Interviewer: The target is the CRISPR-associated endonuclease Cas2 from Frankiaceae: MIVLVCYDIVSDHRREDVATLLSGYGPRVQLSVFECEVRSTDELRKLKAELRDRIDTLTDQIRIYPTTETTFSERHVIGARTVEERSDYWIVR

The starting binder is an antibody Fv: VH: DVQLQESGPSLVKPSQTLSLTCSVTGDSITRRMWSWIRKFPGNRLEYMGYVSFDGSTKYNPSLKSRISITRDTSKNQYYLDLNSVTTEDTATYYCANFAGQYWGQGTLVTVSA VL: DIVLTQSPATLSVTPGNSVSLSCRASQSVSTNLHWYQQKSHESPRLLIKFASTLESGIPSRFSGSGSGTDFTLSINSVETEDFGMYFCQQISISGNTFGGGTKLEIK

Folding the sequences together gives this model.
Amino acid sequence: MIVLVCYDIVSDHRREDVATLLSGYGPRVQLSVFECEVRSTDELRKLKAELRDRIDTLTDQIRIYPTTETTFSERHVIGARTVEERSDYWIVR
Amino acid sequence: DVQLQESGPSLVKPSQTLSLTCSVTGDSITRRMWSWIRKFPGNRLEYMGYVSFDGSTKYNPSLKSRISITRDTSKNQYYLDLNSVTTEDTATYYCANFAGQYWGQGTLVTVSA
Amino acid sequence: DIVLTQSPATLSVTPGNSVSLSCRASQSVSTNLHWYQQKSHESPRLLIKFASTLESGIPSRFSGSGSGTDFTLSINSVETEDFGMYFCQQISISGNTFGGGTKLEIK
């Protein structure tokens, strides 16, 4: 299933850590939004636990929206700009 | 049961474009992300890039000016085009899904005059 | 560019003994580190995903550990079918790369 993960994280270091984790599951589609491929409920459970360990639950928030094949395929994208052009995002270190 | 099969020429001349096809059965190509990986002589693997759910792509920066990954959802296939090849592009080319669960058998492409 | 350094390059082992293979990343990859086996004339086979999760159908003698930069693949009681190449792969914002591999061979 594809899971939409959105976050609002106060600390730059925690935000970078969360983005690094999520990048292993799928593309960053907006600055704080990832489309993640999660192959089972167990994999989703593991992802949630790892996200919880990387944030301050008093100041940060993560929203996770599971999708079905039908709901994901019906998504609409308005606008042509993508995240890939950010210099830090594409440049290899 | 998902299966991948590479097809294309085994010999390409320098400066030409290497073009490969990956045929996918057992799943729709719009439901996953799909990769090209190559293995050089000497057992070195290189990730070349992938095509995502909406057809957008990400490429290895070392290949960015030469590589194109496309798909045809009606044929359930995706493609690799690598322009301006040299003998250093001689490798076994694999298609695989992004998660690495399913791989084709690999196809050796030799670049030689 | 995140570099994955695998060590040792070659590991000789008698069947029945246990081994550990190292993969070190030049930068943190969190838990986005996967392990593959590749035998001669075969395609890579996914063994461990996300550092420590065993892929379905892989024998339980394989296990993975680590997070950040230091990762280990362990094989308890190596069997003759386990000989071959082992690769680590990372997926991060900075890209997608493979390690140089470890050859596991019979002693």
């Amino acid at each position: 299933m594809i899971v939409l993960v959105c976050y609002d994280i106060v600390s730059d270091h925690r935000r970078e850590d969360v983005a690094t984790l999520l990048s292993g599951y799928g593309p960053r589609v907006q600055l704080s939004v990832f489309e993640c491929e999660v192959r089972s409920t167990d994999e989703l459970r593991k992802l949630k636990a790892e996200l919880r360990d990387r944030i301050d639950t008093l100041t940060d928030q993560i929203r996770i929206y599971p999708t079905t094949e039908t709901t994901f395929s019906e998504r609409h994208v308005i606008g042509a700009r993508t995240v890939e052009e950010r210099s830090d995002y594409w440049i290899v270190r | 049961d998902v299966q991948l099969q590479e097809s294309g020429p085994s010999l390409v001349k320098p400066s030409q474009t290497l073009s490969l096809t990956c045929s996918v059965t057992g799943d729709s190509i719009t439901r996953r992300m799909w990769s090209w990986i190559r293995k050089f002589p000497g057992n070195r693997l290189e990730y070349m890039g992938y095509v995502s759910f909406d057809g957008s792509t990400k490429y290895n920066p070392s290949l960015k000016s030469r590589i194109s990954i496309t798909r045809d959802t009606s044929k359930n296939q995706y493609y690799l085009d690598l322009n301006s090849v040299t003998t250093e592009d001689t490798a076994t080319y694999y298609c695989a899904n992004f998660a690495g669960q399913y791989w084709g058998q690999g196809t050796l492409v030799t670049v030689s005059a | 560019d995140i570099v994955l350094t695998q060590s040792p390059a070659t590991l000789s082992v008698t069947p029945g003994n246990s081994v550990s293979l190292s993969c070190r990343a030049s930068q943190s990859v969190s838990t986005n580190l996967h392990w593959y086996q590749q035998k001669s004339h075969e395609s890579p086979r996914l063994l461990i995903k996300f550092a420590s999760t065993l892929e379905s159908g892989i024998p339980s003698r394989f296990s993975g550990s680590g997070s950040g930069t230091d990762f280990t693949l362990s094989i308890n009681s190596v069997e003759t079918e386990d000989f071959g190449m082992y690769f680590c792969q990372q997926i991060s914002i900075s890209g997608n790369t493979f390690g140089g591999g470890t050859k596991l061979e019979i002693k």

Where do they meet?

Designer: All structures and binding effects here are computed, with no experimental measurements behind them. Numbering runs sequentially along each chain.

The light chain faces the target's helical stretch from Ala19 to Tyr25, along with Lys46, Glu50 and Arg54. The heavy chain covers the target's Gly26 and Pro27 loop and a hydrophobic patch at Ile2 and Phe72. Heavy-chain Arg31 and Arg32 form salt bridges with the target's Glu69 and Glu37, and both chains approach its Arg39.

Interviewer: What happens with valine in place of heavy-chain Tyr59 and arginine in place of light-chain Val29?

Designer: That variant scores below the starting design. Tyr59 has no lasting contact with the target, and Val29 only grazes the target's Thr20. Neither replacement finds a steady partner, and the binder sits differently. The substitutions may disturb the loops themselves, but the contacts don't settle it.

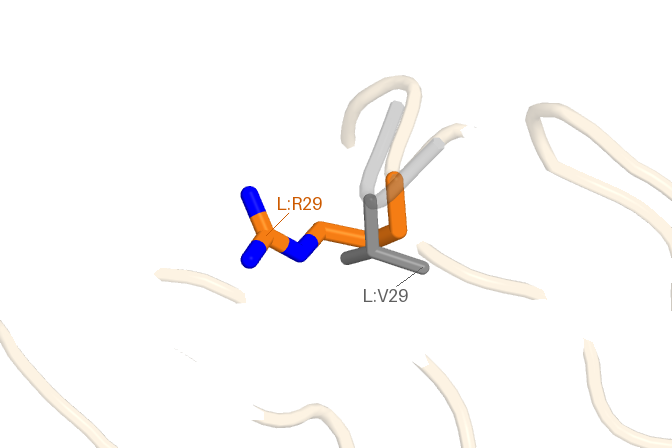
Arginine in place of light-chain Val29, with the old binder overlaid on the new pose; close-ups show old side chains in gray, new ones in orange and target residues in blue, though none is near enough here. The close-ups each come from a single predicted structure, whose polar contacts are dashed; only those that persist from model to model count as bonds in the text.

Interviewer: And phenylalanine in place of light-chain Thr31, with alanine in place of light-chain Phe50?

Designer: It is predicted to bind far worse. Thr31 hydrogen-bonds to the target's Glu50, while Phe50 rests against Tyr25 and makes a backbone hydrogen bond to Lys46. The pair removes both a hydroxyl and an aromatic surface, and the variant cannot be placed reliably. Either loss could be responsible.

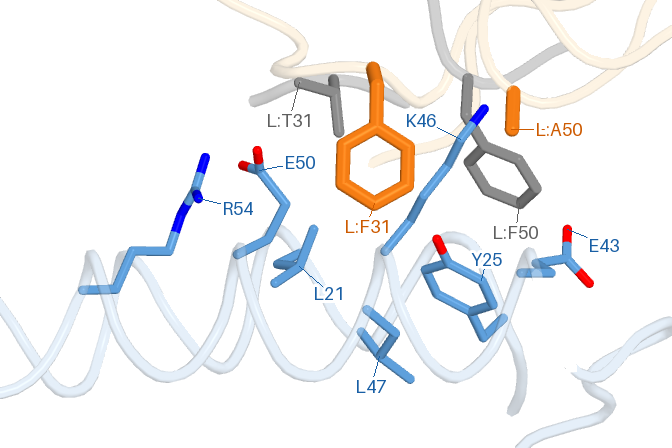
Phenylalanine in place of light-chain Thr31 and alanine in place of light-chain Phe50, near target Tyr25, Lys46 and Glu50.

Interviewer: What about tryptophan in place of heavy-chain Phe53 and methionine in place of light-chain Phe50?

Designer: It scores about level with the start. Tryptophan keeps the contacts with the target's Ile2 and Phe72, reaches Pro27, Glu35 and Glu37, and hydrogen-bonds to Glu35. Methionine lies against the target's Gly24 and Tyr25. However, light-chain positions 50 and 53 lose their hydrogen bonds to Lys46, and light-chain Asn32 lets go of Leu21 and Gly24. Gains and losses may cancel.

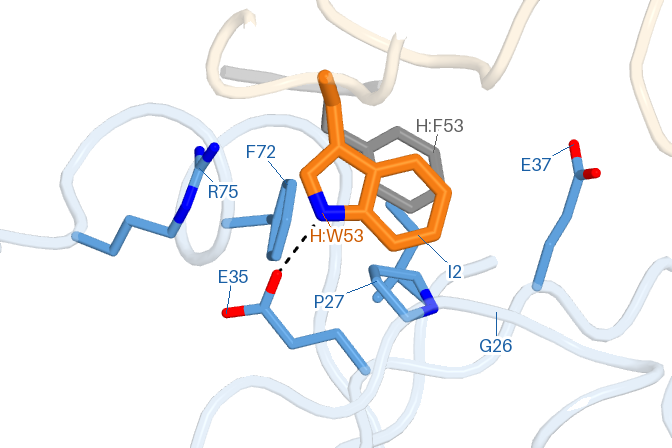
Tryptophan in place of heavy-chain Phe53, among target Ile2, Pro27, Glu35, Glu37 and Phe72.

Interviewer: How does phenylalanine in place of heavy-chain Met33 fare?

Designer: The modelled interaction gets much weaker. Methionine fits against the target's Gly26 and Pro27, whereas the variant has no dependable binding position. A rigid ring is probably too bulky so close to the target's backbone.

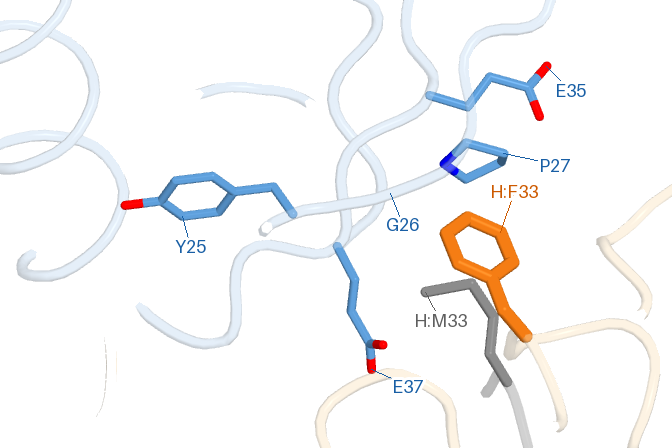
Phenylalanine in place of heavy-chain Met33, beside target Gly26 and Pro27.

Interviewer: Take asparagine in place of heavy-chain Tyr50 and threonine in place of light-chain Ser92.

Designer: That underperforms in silico. The originals only brush the target, Tyr50 at Pro27 and Ser92 at Ser23, and the variant's placement is uncertain. Such light contacts don't explain the decline.

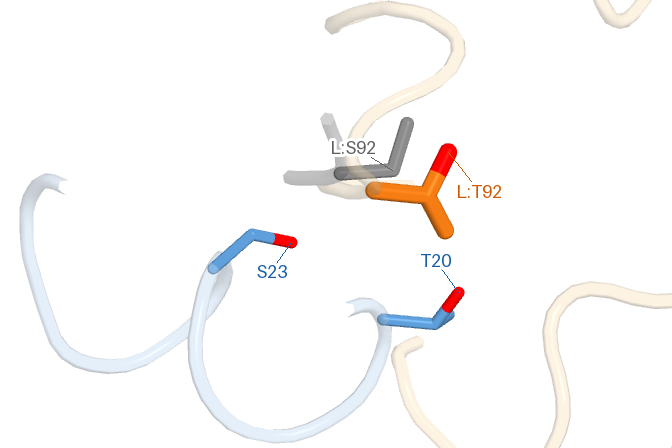
Threonine in place of light-chain Ser92, near target Thr20 and Ser23.

Interviewer: What about glutamate in place of heavy-chain Ala99 and tyrosine in place of light-chain Thr31?

Designer: It scores far below the start. Ala99 sits against the target's Arg39, so glutamate might seem a natural partner, but no trustworthy complex emerges to show such a pairing. The longer side chain may not fit, or an aromatic ring may spoil Thr31's hydrogen bond to the target's Glu50.

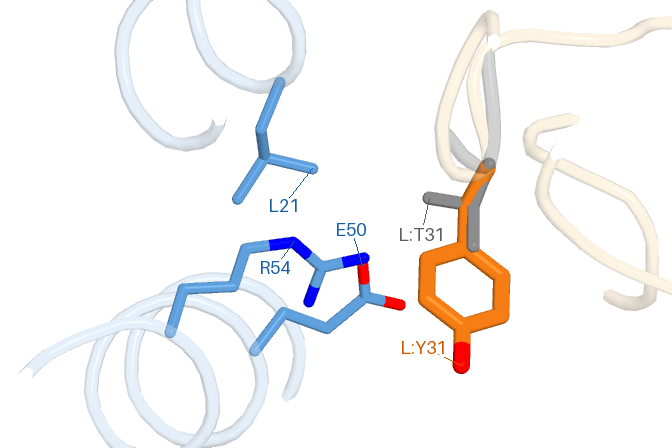
Tyrosine in place of light-chain Thr31, overlaid on the earlier pose near target Leu21, Glu50 and Arg54.

Interviewer: And tryptophan in place of light-chain Phe50, alone?

Designer: The variant is predicted to bind much worse. Phenylalanine fits against the target's Tyr25 and Lys46, but tryptophan leaves the arrangement unresolved. Since methionine is tolerated in the earlier pair, I infer that this space suits a moderately sized hydrophobic group and cannot hold a double ring.

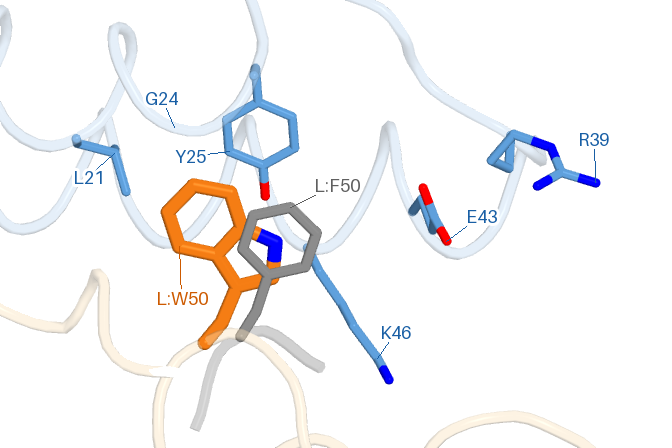
Tryptophan in place of light-chain Phe50, near target Gly24, Tyr25 and Lys46.

Interviewer: What comes of leucine in place of light-chain Val29 and valine in place of light-chain Thr53?

Designer: It underperforms badly in silico, with no reliable docking. Valine resembles threonine in shape but lacks the hydroxyl that can hydrogen-bond to the target's Lys46. That bond also vanishes in the variant that scores level, though, so it may not be the whole story. Leucine could distort the loop near the target's Thr20.

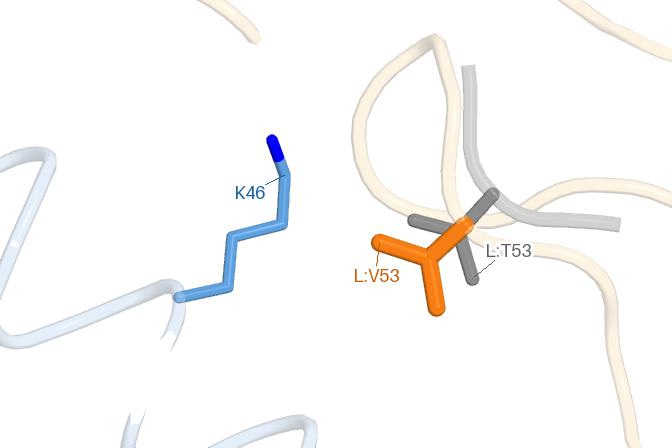
Valine in place of light-chain Thr53, beside target Lys46.

Interviewer: How about isoleucine in place of heavy-chain Phe53?

Designer: The modelled interaction gets far weaker, and the binder's position becomes uncertain. Phenylalanine and tryptophan both reach the target's Ile2 and Phe72. Isoleucine is hydrophobic too, but shorter and branched, so this patch probably needs a broad, flat ring.

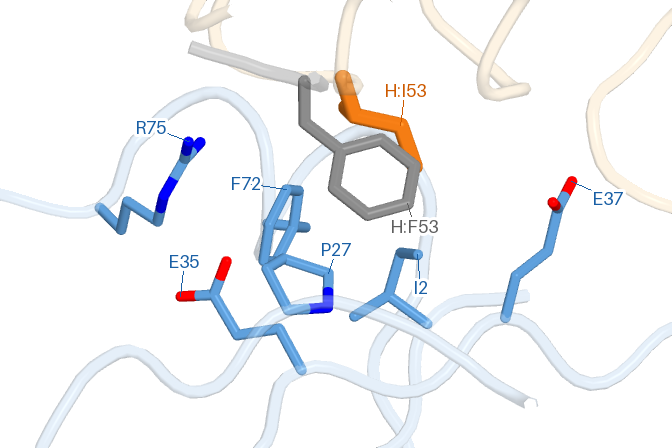
Isoleucine in place of heavy-chain Phe53, facing target Ile2, Pro27 and Phe72.

Interviewer: What about leucine in place of heavy-chain Met33 and proline in place of light-chain Ile93?

Designer: This pair scores above the start and becomes the current lead. Leucine gives up the target's Gly26, keeps Pro27 and adds a backbone hydrogen bond to Glu37. Proline trades the target's Ala19 for Thr20 and stays against Ser23, though without isoleucine's backbone hydrogen bond.

Elsewhere, heavy-chain Phe98 settles onto the target's Gly24 and Tyr25, heavy-chain Arg32 presses against Glu37, and light-chain Phe50 loses its bond to Lys46. Compact side chains may allow a closer fit, but neither substitution can be credited alone.

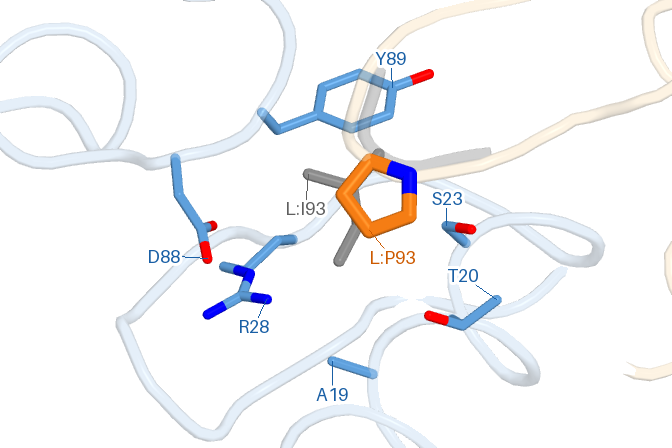
Proline in place of light-chain Ile93, near target Ala19, Thr20 and Ser23.

Interviewer: On that background, what does asparagine in place of heavy-chain Gln101 do?

Designer: It is predicted to bind better, and is carried forward as the current lead. Both amides touch the target's Arg39 and hydrogen-bond to it, so the contacts don't explain the gain. The shorter side chain may simply have less flexibility to give up.

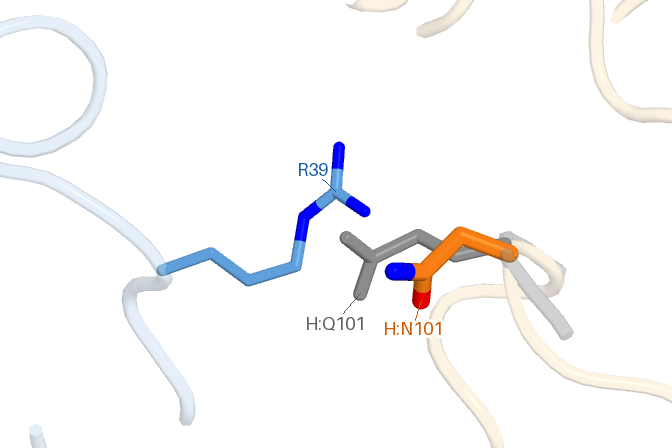
Asparagine in place of heavy-chain Gln101, beside target Arg39.

Interviewer: And tyrosine in place of heavy-chain Phe53, with aspartate in place of light-chain Glu55?

Designer: That scores below the current lead. Aspartate preserves the salt bridge to the target's Arg39. Tyrosine retains the lead's contacts with the target's Ile2, Pro27, Glu35 and Phe72 but loses Glu37, as does the backbone of heavy-chain Leu33. The hydroxyl may nudge the ring aside, although the shorter acid could also contribute.

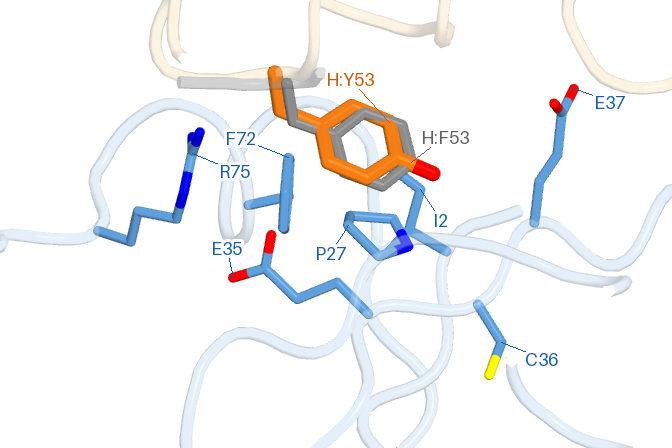
Tyrosine in place of heavy-chain Phe53, among target Ile2, Pro27, Glu35, Glu37 and Phe72.

Interviewer: What happens with lysine in place of heavy-chain Arg32 and glutamate in place of light-chain Ile91?

Designer: It falls far below the current lead in silico, with no credible placement. Arg32 pairs with the target's Glu37, and lysine at least keeps the charge. Ile91 covers the target's Gly24, where glutamate would probably be buried without a partner. That is my suspicion, but the effects aren't separated.

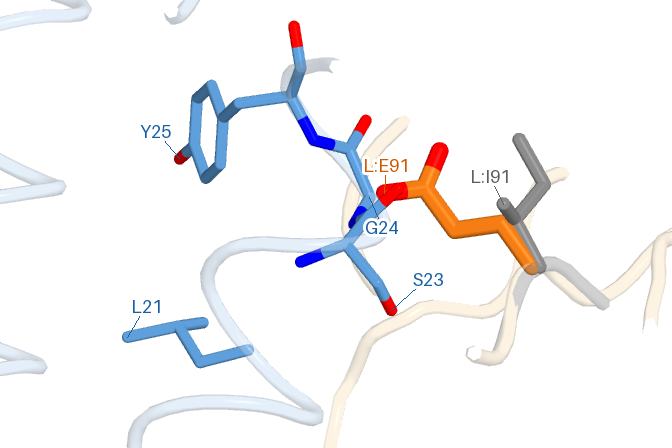
Glutamate in place of light-chain Ile91, overlaid on the earlier pose near target Ser23, Gly24 and Tyr25.

Interviewer: What about valine in place of both heavy-chain Thr30 and Arg31?

Designer: The modelled interaction is essentially unchanged, so the current lead stays. Thr30's faint contact with the target's Ile2 disappears. Val31 still touches the target's Glu69 but cannot form a salt bridge. That charge pair seems dispensable, perhaps because water competes for it.

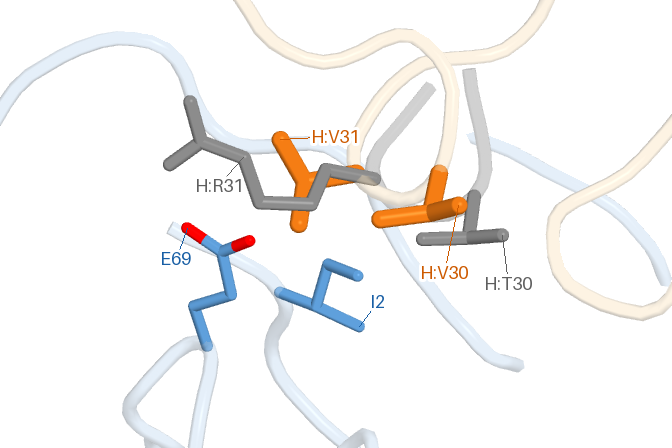
Valine in place of heavy-chain Thr30 and Arg31, near target Ile2 and Glu69.

Interviewer: And tyrosine in place of heavy-chain Arg32, with leucine in place of light-chain Ser52?

Designer: It scores about the same as the current lead and isn't kept. Tyrosine only skims the target's Glu37, giving up the salt bridge, and neither residue at light-chain position 52 engages the target steadily. Light-chain Asn32 gains a hydrogen bond to the target's Leu21 backbone and a contact with Gly24, which light-chain Phe50 leaves. This may compensate, and Arg32's charge appears not to be essential.

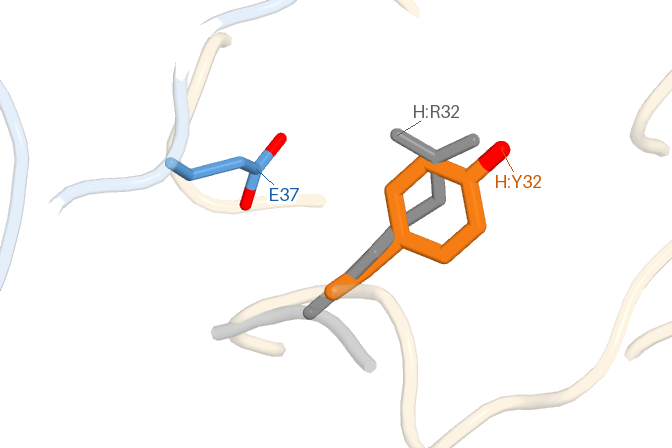
Tyrosine in place of heavy-chain Arg32, beside target Glu37.

Interviewer: How do asparagine in place of heavy-chain Ser56 and histidine in place of light-chain Ser92 fare?

Designer: Together they outperform the current lead in silico and are kept. Their own contacts are faint: asparagine newly brushes the target's Thr82, and histidine grazes Thr20 as well as Ser23. Nearby, heavy-chain Ser52 meets the target's Pro27, and heavy-chain Asp54 forms a salt bridge with Arg75, though it also nears the like-charged Glu35. Heavy-chain Leu33 loses its backbone bond to Glu37. The benefit may come indirectly, through a resettled loop.

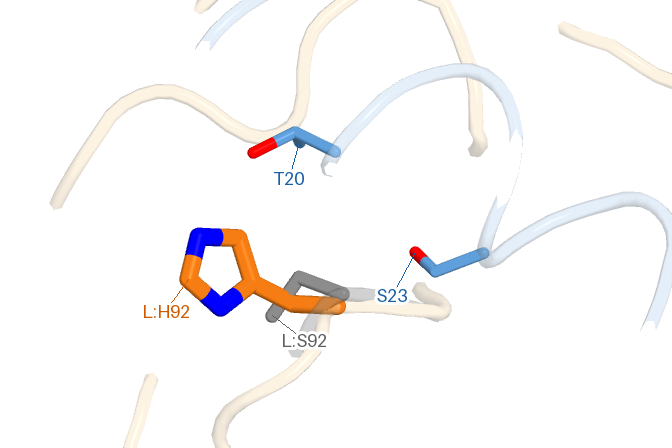
Histidine in place of light-chain Ser92, near target Thr20 and Ser23.

Interviewer: Which design comes out best overall?

Designer: That one, with heavy-chain Leu33, Asn56 and Asn101 and light-chain His92 and Pro93. It is predicted to bind far better than the start, and its modelled interface is well defined. Its sequence is: VH: DVQLQESGPSLVKPSQTLSLTCSVTGDSITRRLWSWIRKFPGNRLEYMGYVSFDGNTKYNPSLKSRISITRDTSKNQYYLDLNSVTTEDTATYYCANFAGNYWGQGTLVTVSA VL: DIVLTQSPATLSVTPGNSVSLSCRASQSVSTNLHWYQQKSHESPRLLIKFASTLESGIPSRFSGSGSGTDFTLSINSVETEDFGMYFCQQIHPSGNTFGGGTKLEIK

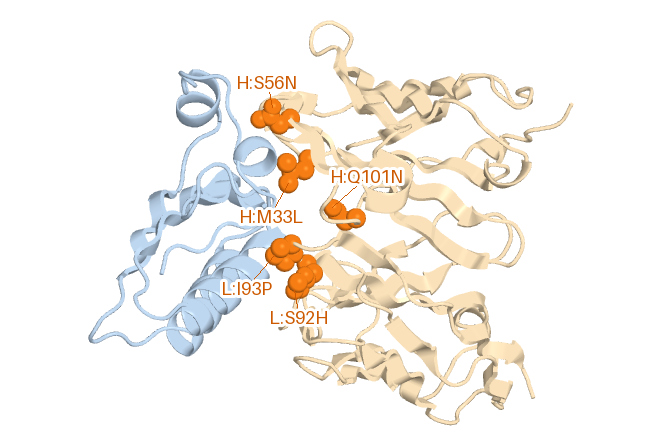
The whole final complex, with the target in pale blue, the binder in pale orange and the substituted side chains as orange spheres.

Interviewer: So what does this target want from a binder?

Designer: The predictions favor a close, largely hydrophobic fit around the target's Gly24, Tyr25 and Pro27. That means an aliphatic side chain such as leucine at heavy-chain 33, phenylalanine at heavy-chain 98, a medium hydrophobic group at light-chain 50, and Ile91 and Pro93 on the light chain. The target's Ile2 and Phe72 call for an aromatic ring at heavy-chain 53, with phenylalanine the best supported.

Around that core, the models favor small polar partners: light-chain Ser30, Thr31 and Asn32 for the target's Arg54, Glu50 and helix backbone, and heavy-chain Asn101 beside Arg39. Light-chain Glu55 and heavy-chain Asp54 complement the target's Arg39 and Arg75, while the heavy-chain arginines at 31 and 32 look replaceable.

The clearest things to avoid are phenylalanine at heavy-chain 33, tryptophan at light-chain 50 and isoleucine at heavy-chain 53. On evidence from pairs only, the predictions also discourage aromatics at light-chain 31 and glutamate at heavy-chain 99 or light-chain 91.